User: The target is molybdopterin synthase subunit MoaD from Gammaproteobacteria.

Target sequence: MKILFFARLKEQLGKEWVEIPDEDCPADVGALRQKLQLVVNAELAESLEDPNVFCAVNQKVVGEKHRLASSDEVAFFPPMTGG

Starting binder: SEEELERVKEEVRRILRDFGLSDREIDEIIAEGEEALRELIEEDEEQYARNEPVVFLFYALPALRENAEKYGISPEKLERLKTAFYDLIDRVLQ

Here is the predicted structure of the unmutated complex.
Amino acid sequence: MKILFFARLKEQLGKEWVEIPDEDCPADVGALRQKLQLVVNAELAESLEDPNVFCAVNQKVVGEKHRLASSDEVAFFPPMTGG
Amino acid sequence: SEEELERVKEEVRRILRDFGLSDREIDEIIAEGEEALRELIEEDEEQYARNEPVVFLFYALPALRENAEKYGISPEKLERLKTAFYDLIDRVLQ
């Protein structure tokens, strides 16, 4: 499973994406967000706690209960500053 | 903002035109992105209304993927379009 980060989240990560082994694929986006907080650096982990950081799965914006498959591409975005 | 969303729509038109889509095909993609955005705002206005340009971009891209054969878009061209849209998303979020 490939997880992409955009803008300041990408800068906090230091690269464009991370990969989670297929056998460790979380059940839904909420579980993924929690799992990522344990494996990324503290700065990015804190950013991922912000509920306004939103998620897309396979180029579609989704909510926290969206179920995941190991083949999915997931992306996280910081909230916009309002325009 | 409404102005930022319109600027993003203009950028999408330019990108799609550069990749050879007709004005009609571009209008269809824009319309699908707008409809998806409207539906998401109805579900959760607080989350999606603040991020309109990014949400719009994310739903214009699936419309391209789902209609790639209809528009004559090769898988290689679709990947280049995905990269161009991701670069635009990064600029919008800056």

All structures and binding effects here are computed predictions, not measurements.

The first trial is Tyr59→His, in the binder's helix 4. The tyrosine rests against target Lys60 and Val61 and hydrogen-bonds to the Val61 backbone. Is the variant better or worse than the starting baseline?

Expert: Far better; predicted binding improves greatly, making this the baseline. Histidine keeps the same contacts, while binder Tyr48 gains target Phe54 and binder Phe58 shifts from target Val61 toward Phe6. The smaller polar ring may let its neighbors settle more closely.

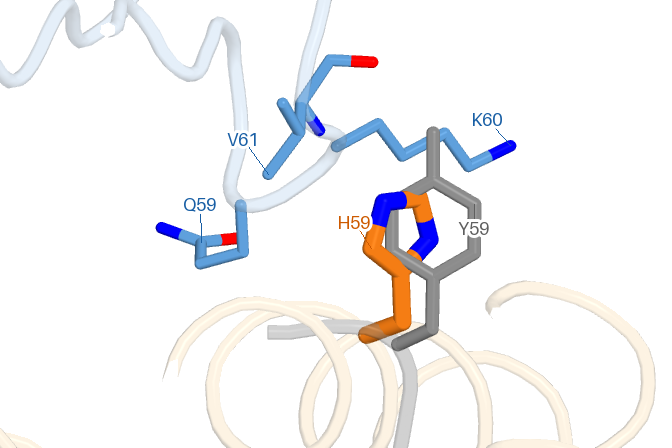
Tyr59→His beside target Gln59, Lys60 and Val61, with the old side chain gray, the new one orange and the target blue. Each close-up shows one of several predicted models, with close polar atoms joined by dashes; the text goes by what most predictions agree on, which may be fewer bonds.

User: Binder Val54 packs against target Phe77 and Met80. Binder Asp90 hydrogen-bonds to the target's Ala7 backbone and forms a salt bridge with its Lys10. What happens with Val54→Gln and Asp90→Ser?

Expert: Predicted binding gets much weaker, so both are dropped. Gln54 keeps valine's partners, but Ser90 loses its polar links and only grazes target Phe6. The missing charge pair or a polar amide in a greasy patch could be responsible.

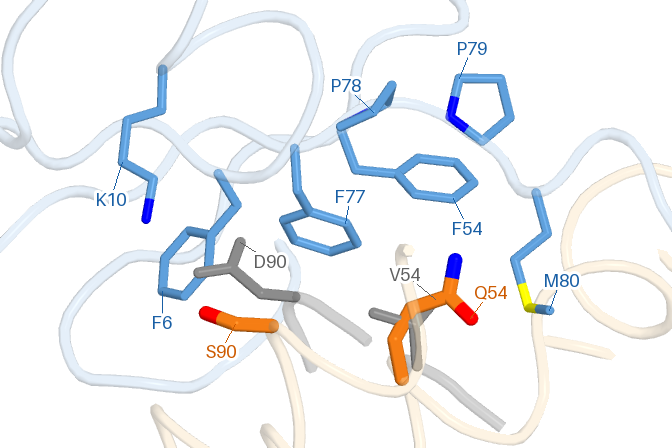
Val54→Gln and Asp90→Ser with target Phe6, Lys10, Phe77 and Met80.

User: Binder His59 touches target Lys60 and hydrogen-bonds to the Val61 backbone. Would binding suffer with His59→Phe?

Expert: Yes, severely in the prediction, so histidine stays. Phenylalanine keeps Lys60 but loses both the packing and the bond with Val61. Its ring has no polar group, which probably suits this exposed backbone poorly.

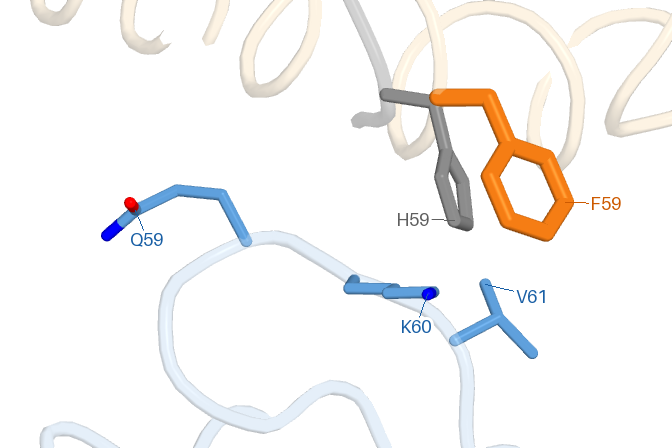
His59→Phe near target Gln59, Lys60 and Val61.

User: Binder Leu40, in helix 2, brushes target Val61, and binder Lys82, in helix 5, forms a salt bridge with target Glu73. Does Leu40→Trp with Lys82→Gln bind more tightly?

Expert: No, less tightly as modelled, and neither is kept. Trp40 packs against Val61, while Gln82 trades the salt bridge for a hydrogen bond to target Gln59. Losing the charge pair may outweigh the new contacts, though the tryptophan could also be at fault.

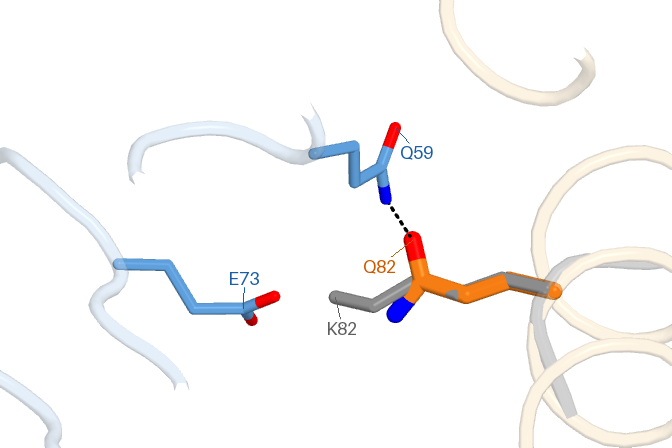
Lys82→Gln with target Gln59 and Glu73.

User: Binder Leu93, at the end of helix 5, nestles among target Ala7, Phe77, Pro78 and Met80. True or false: Leu93→Phe changes binding very little.

Expert: False; predicted binding deteriorates sharply, and leucine stays. The ring loses Phe77, and binder Gln47 and Tyr48 lose target Phe54. A bulky, rigid side chain here seems to shift how the binder sits.

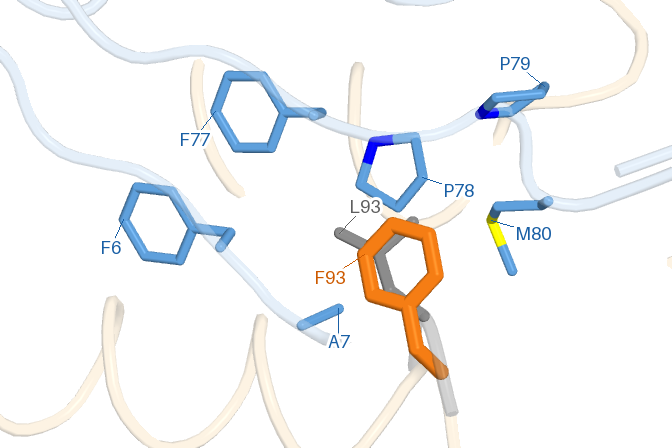
Leu93→Phe among target Ala7, Phe77, Pro78 and Met80.

User: Binder Arg50, in a loop, skims target Met80. Binder Phe58, in helix 4, contacts target Phe6, Ala56, Gln59, Ala75 and Phe77. Is Arg50→Asn with Phe58→Trp better or worse?

Expert: Neither; predicted binding is about the same, so the baseline stands. Asn50 remains peripheral. Trp58 keeps phenylalanine's partners and adds target Val61, which binder Val55 loses. This broad patch apparently has room for a larger aromatic.

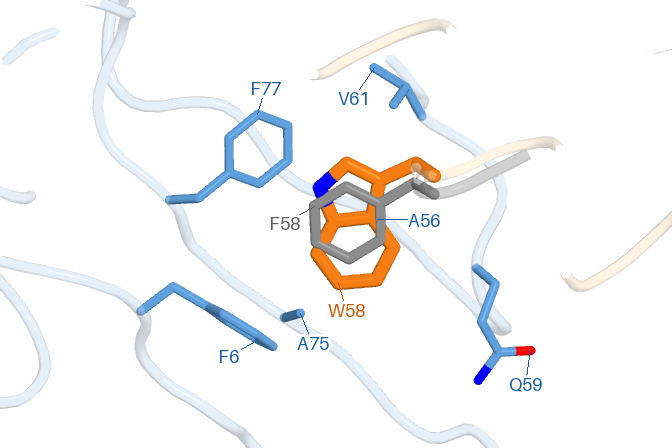
Phe58→Trp against target Phe6, Ala56, Gln59, Val61, Ala75 and Phe77.

User: Binder Pro53, at the start of helix 4, lies against target Met80. What does Pro53→Leu do to binding?

Expert: It is predicted to weaken greatly, so proline stays. Leucine still touches Met80, but binder Glu4, Asn51 and Pro62 lose target Met80, Pro79 and Lys60, respectively. Proline's rigidity may hold the junction of loop and helix in shape.

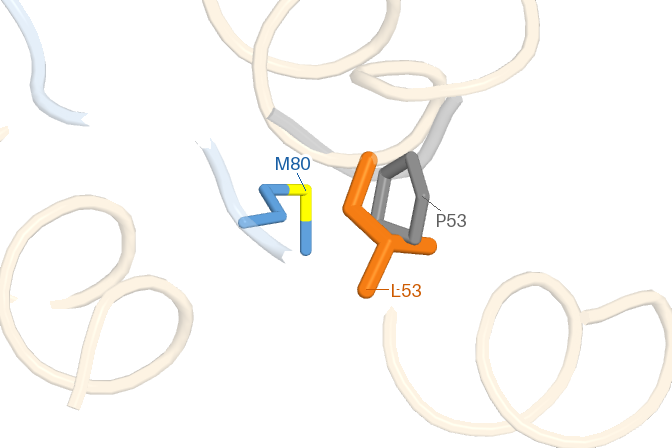
Pro53→Leu beside target Met80.

User: Binder Tyr48, in helix 3, rests on target Phe54 and Val61. If Tyr48→Phe were made, would binding suffer?

Expert: No, it is expected to hold steady, and the baseline keeps tyrosine. Phenylalanine makes the same contacts, suggesting that the ring does the work and the hydroxyl adds little.

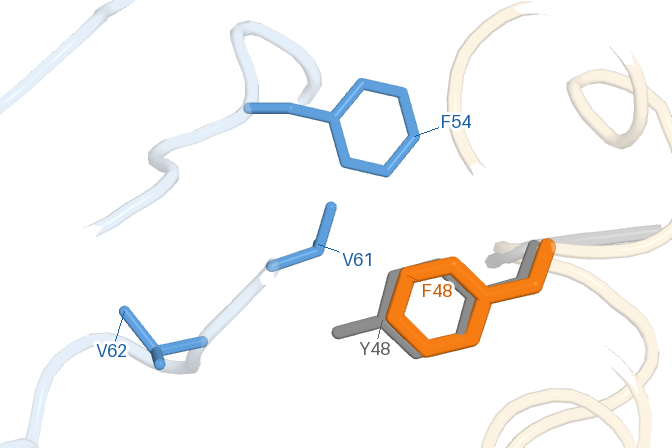
Tyr48→Phe with target Phe54, Val61 and Val62.

User: Binder Leu40 only just reaches target Val61. Does Leu40→Asn bind more tightly than the baseline?

Expert: No, the prediction is weaker binding, so leucine stays. Asn40 hydrogen-bonds to the Val61 backbone, but binder His59 loses its own bond there. The new bond seems to displace a more useful one.

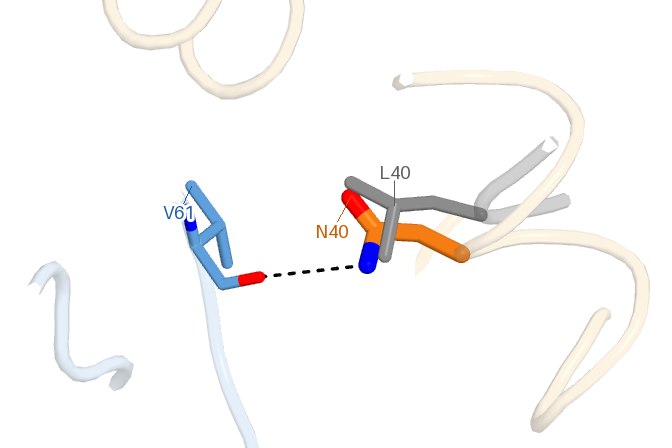
Leu40→Asn near target Val61.

User: Binder His59 packs against target Lys60 and Val61 and bonds to the latter's backbone. True or false: His59→Leu makes little difference.

Expert: False; computed binding deteriorates, and histidine remains. Leucine touches Val61 but loses Lys60 and the bond, and a new backbone bond between binder Phe58 and Val61 does not compensate. Since tyrosine made histidine's bond too, the position probably needs both polarity and a compact shape.

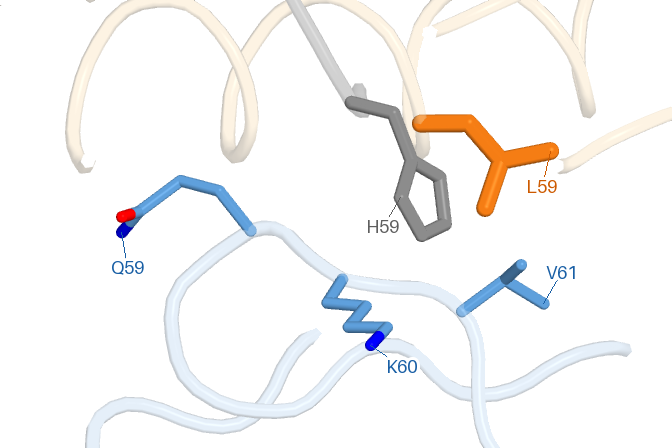
His59→Leu beside target Gln59, Lys60 and Val61.

User: Binder Gln47, in helix 3, leans on target Phe54, while binder Thr83, in helix 5, has no lasting target contact. Is Gln47→Arg with Thr83→Arg better or worse?

Expert: Better; predicted binding improves, and both join the baseline. Arg47 keeps Phe54 and hydrogen-bonds to the target's Pro51 backbone, while Arg83 forms a salt bridge with target Glu16. The long side chains appear to reach new polar partners, though their separate contributions are unknown.

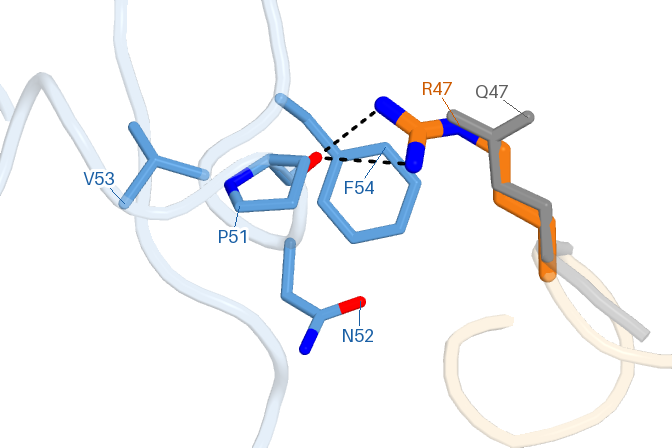
Gln47→Arg with target Pro51, Asn52, Val53 and Phe54.

User: Binder Ala49, in helix 3, makes no steady contact with the target. What happens if we go with Ala49→Gly?

Expert: Nothing really; modelled binding is roughly unchanged, and alanine stays. Glycine makes no steady contact either, so the methyl group probably matters little to the interface.

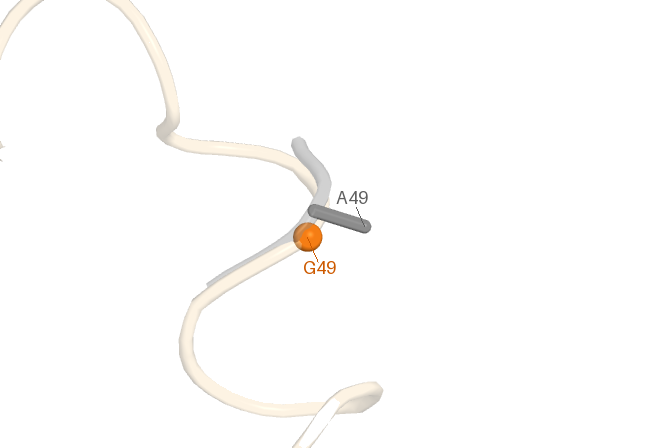
Ala49→Gly, with no target residue close enough to draw.

User: Binder Arg83 pairs with target Glu16, and binder Ile89, also in helix 5, packs against target Phe6. Would binding suffer with Arg83→Asn and Ile89→Val?

Expert: Yes, it is predicted to suffer, so both are discarded. Asn83 has no steady target contact, while Val89 still touches Phe6. The lost salt bridge is a plausible cause, but so is valine's smaller hydrophobic surface.

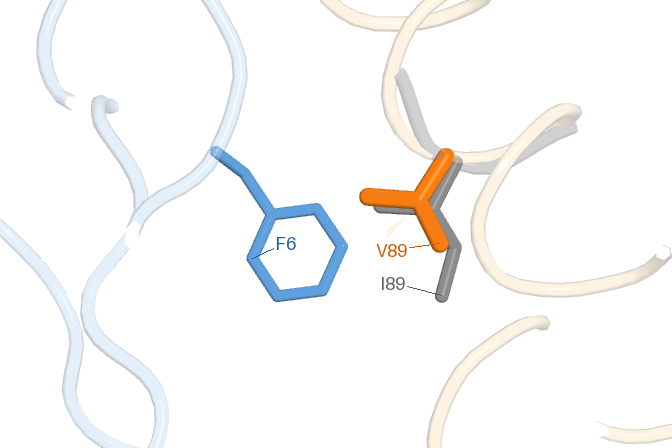
Ile89→Val beside target Phe6.

User: Binder Pro62, within helix 4, sits against target Gln59 and Lys60. Does Pro62→Ala bind more tightly?

Expert: Yes, more tightly in the prediction, and it enters the baseline. Alanine keeps both partners and binder Tyr86 loses its packing against target Gln59, so contacts don't explain the gain. Proline cannot donate a backbone hydrogen bond, and replacing it may relax the helix.

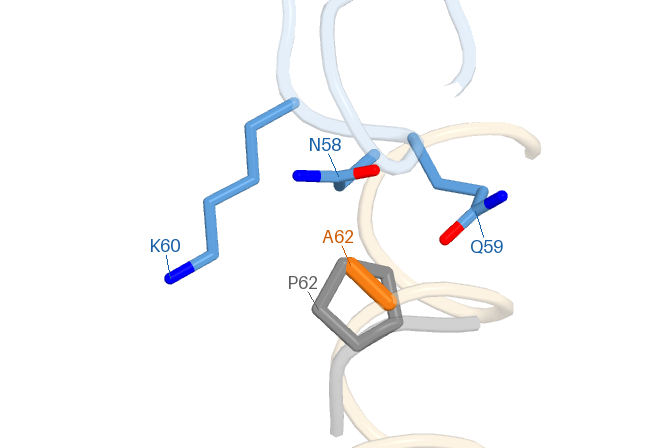
Pro62→Ala with target Asn58, Gln59 and Lys60.

User: Binder Ala62 now touches target Gln59 and Lys60. True or false: Ala62→Ser changes binding very little.

Expert: True, as computed, so alanine stays. Serine keeps the same partners and, like alanine, has a normal helical backbone. Binder Arg47 moves near the like-charged target Arg33 without an evident net cost.

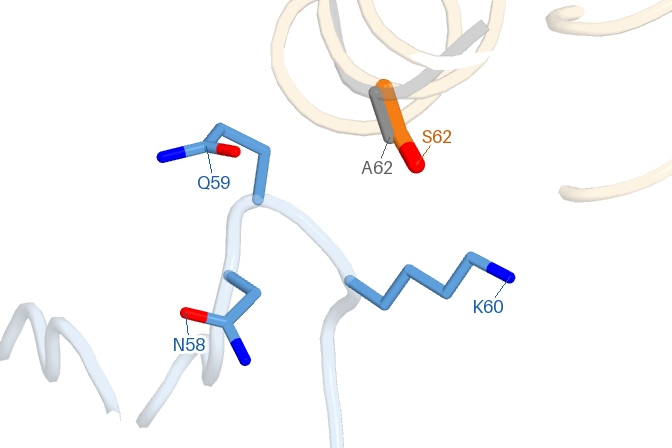
Ala62→Ser near target Asn58, Gln59 and Lys60.

User: Binder Pro53 still packs against target Met80. Is Pro53→Tyr better or worse than the baseline?

Expert: Worse; predicted binding drops, and proline is retained. Tyrosine touches Met80 and binder Asn51 gains contacts with target Phe77 and Pro78, but binder Val54 loses Met80 and binder Leu93 loses Phe77. As with leucine, a larger residue lacking proline's constraint seems to disturb nearby packing.

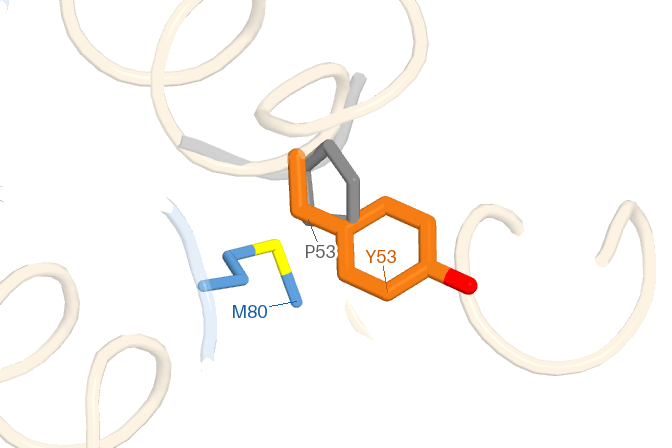
Pro53→Tyr against target Met80.

User: Binder Glu4, in helix 1, grazes target Met80, and binder Ala62 rests on target Gln59 and Lys60. What happens with Glu4→Asp and Ala62→His?

Expert: Predicted binding is roughly unchanged, so neither is adopted. Asp4 has no steady contact, and His62 keeps alanine's partners. Binder Arg65 gains packing against target Gln59 but loses its bond to the Asn58 backbone, and binder Glu66 loses a salt bridge with target Lys60. Position 62 seems to tolerate varied side chains once proline is gone.

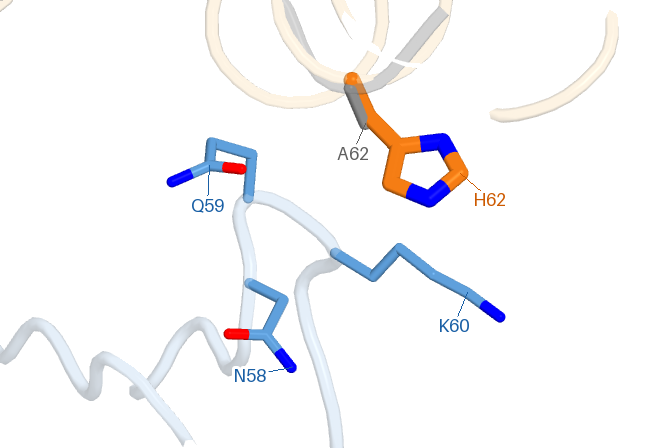
Ala62→His with target Asn58, Gln59 and Lys60.

User: Which design is best overall, and what does this target want from a binder?

Expert: The best carries Gln47→Arg, Tyr59→His, Pro62→Ala and Thr83→Arg. It is predicted to bind far better than the start, with a confidently modelled interface.

Final binder: SEEELERVKEEVRRILRDFGLSDREIDEIIAEGEEALRELIEEDEERYARNEPVVFLFHALAALRENAEKYGISPEKLERLKRAFYDLIDRVLQ

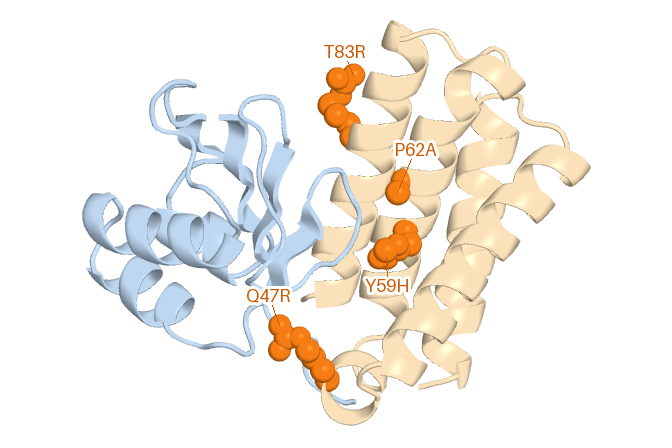
The final complex, with the target pale blue, the binder pale orange and side chains that differ from the start as orange spheres.

The predictions favor hydrophobic cover for target Phe6, Phe77 and Met80, supplied by binder Val54, Phe58, Ile89, Val92 and Leu93. Binder position 58 appears to accept tryptophan, but 93 prefers leucine to phenylalanine. Either tyrosine or phenylalanine at binder position 48 covers target Phe54 and Val61.

At the target's Gln59–Val61 loop, they favor a compact hydrogen-bonding histidine at binder position 59 and alanine or serine over proline at 62. Proline is preferred at binder position 53, where the helix begins.

Around the edge, the favored design pairs binder Lys82 with target Glu73, binder Asp90 with target Lys10 and binder Glu66 with target Lys60, while binder Arg47, Arg65 and Tyr86 add hydrogen bonds. Binder Arg83 can reach target Glu16, though that bridge is not a steady feature of the final model. The charged positions changed only in paired trials, so their individual worth is uncertain.

The predictions argue against tyrosine or a nonpolar side chain at binder position 59, bulky replacements at 53 or 93, and an asparagine at 40 that competes with His59 for the target's backbone.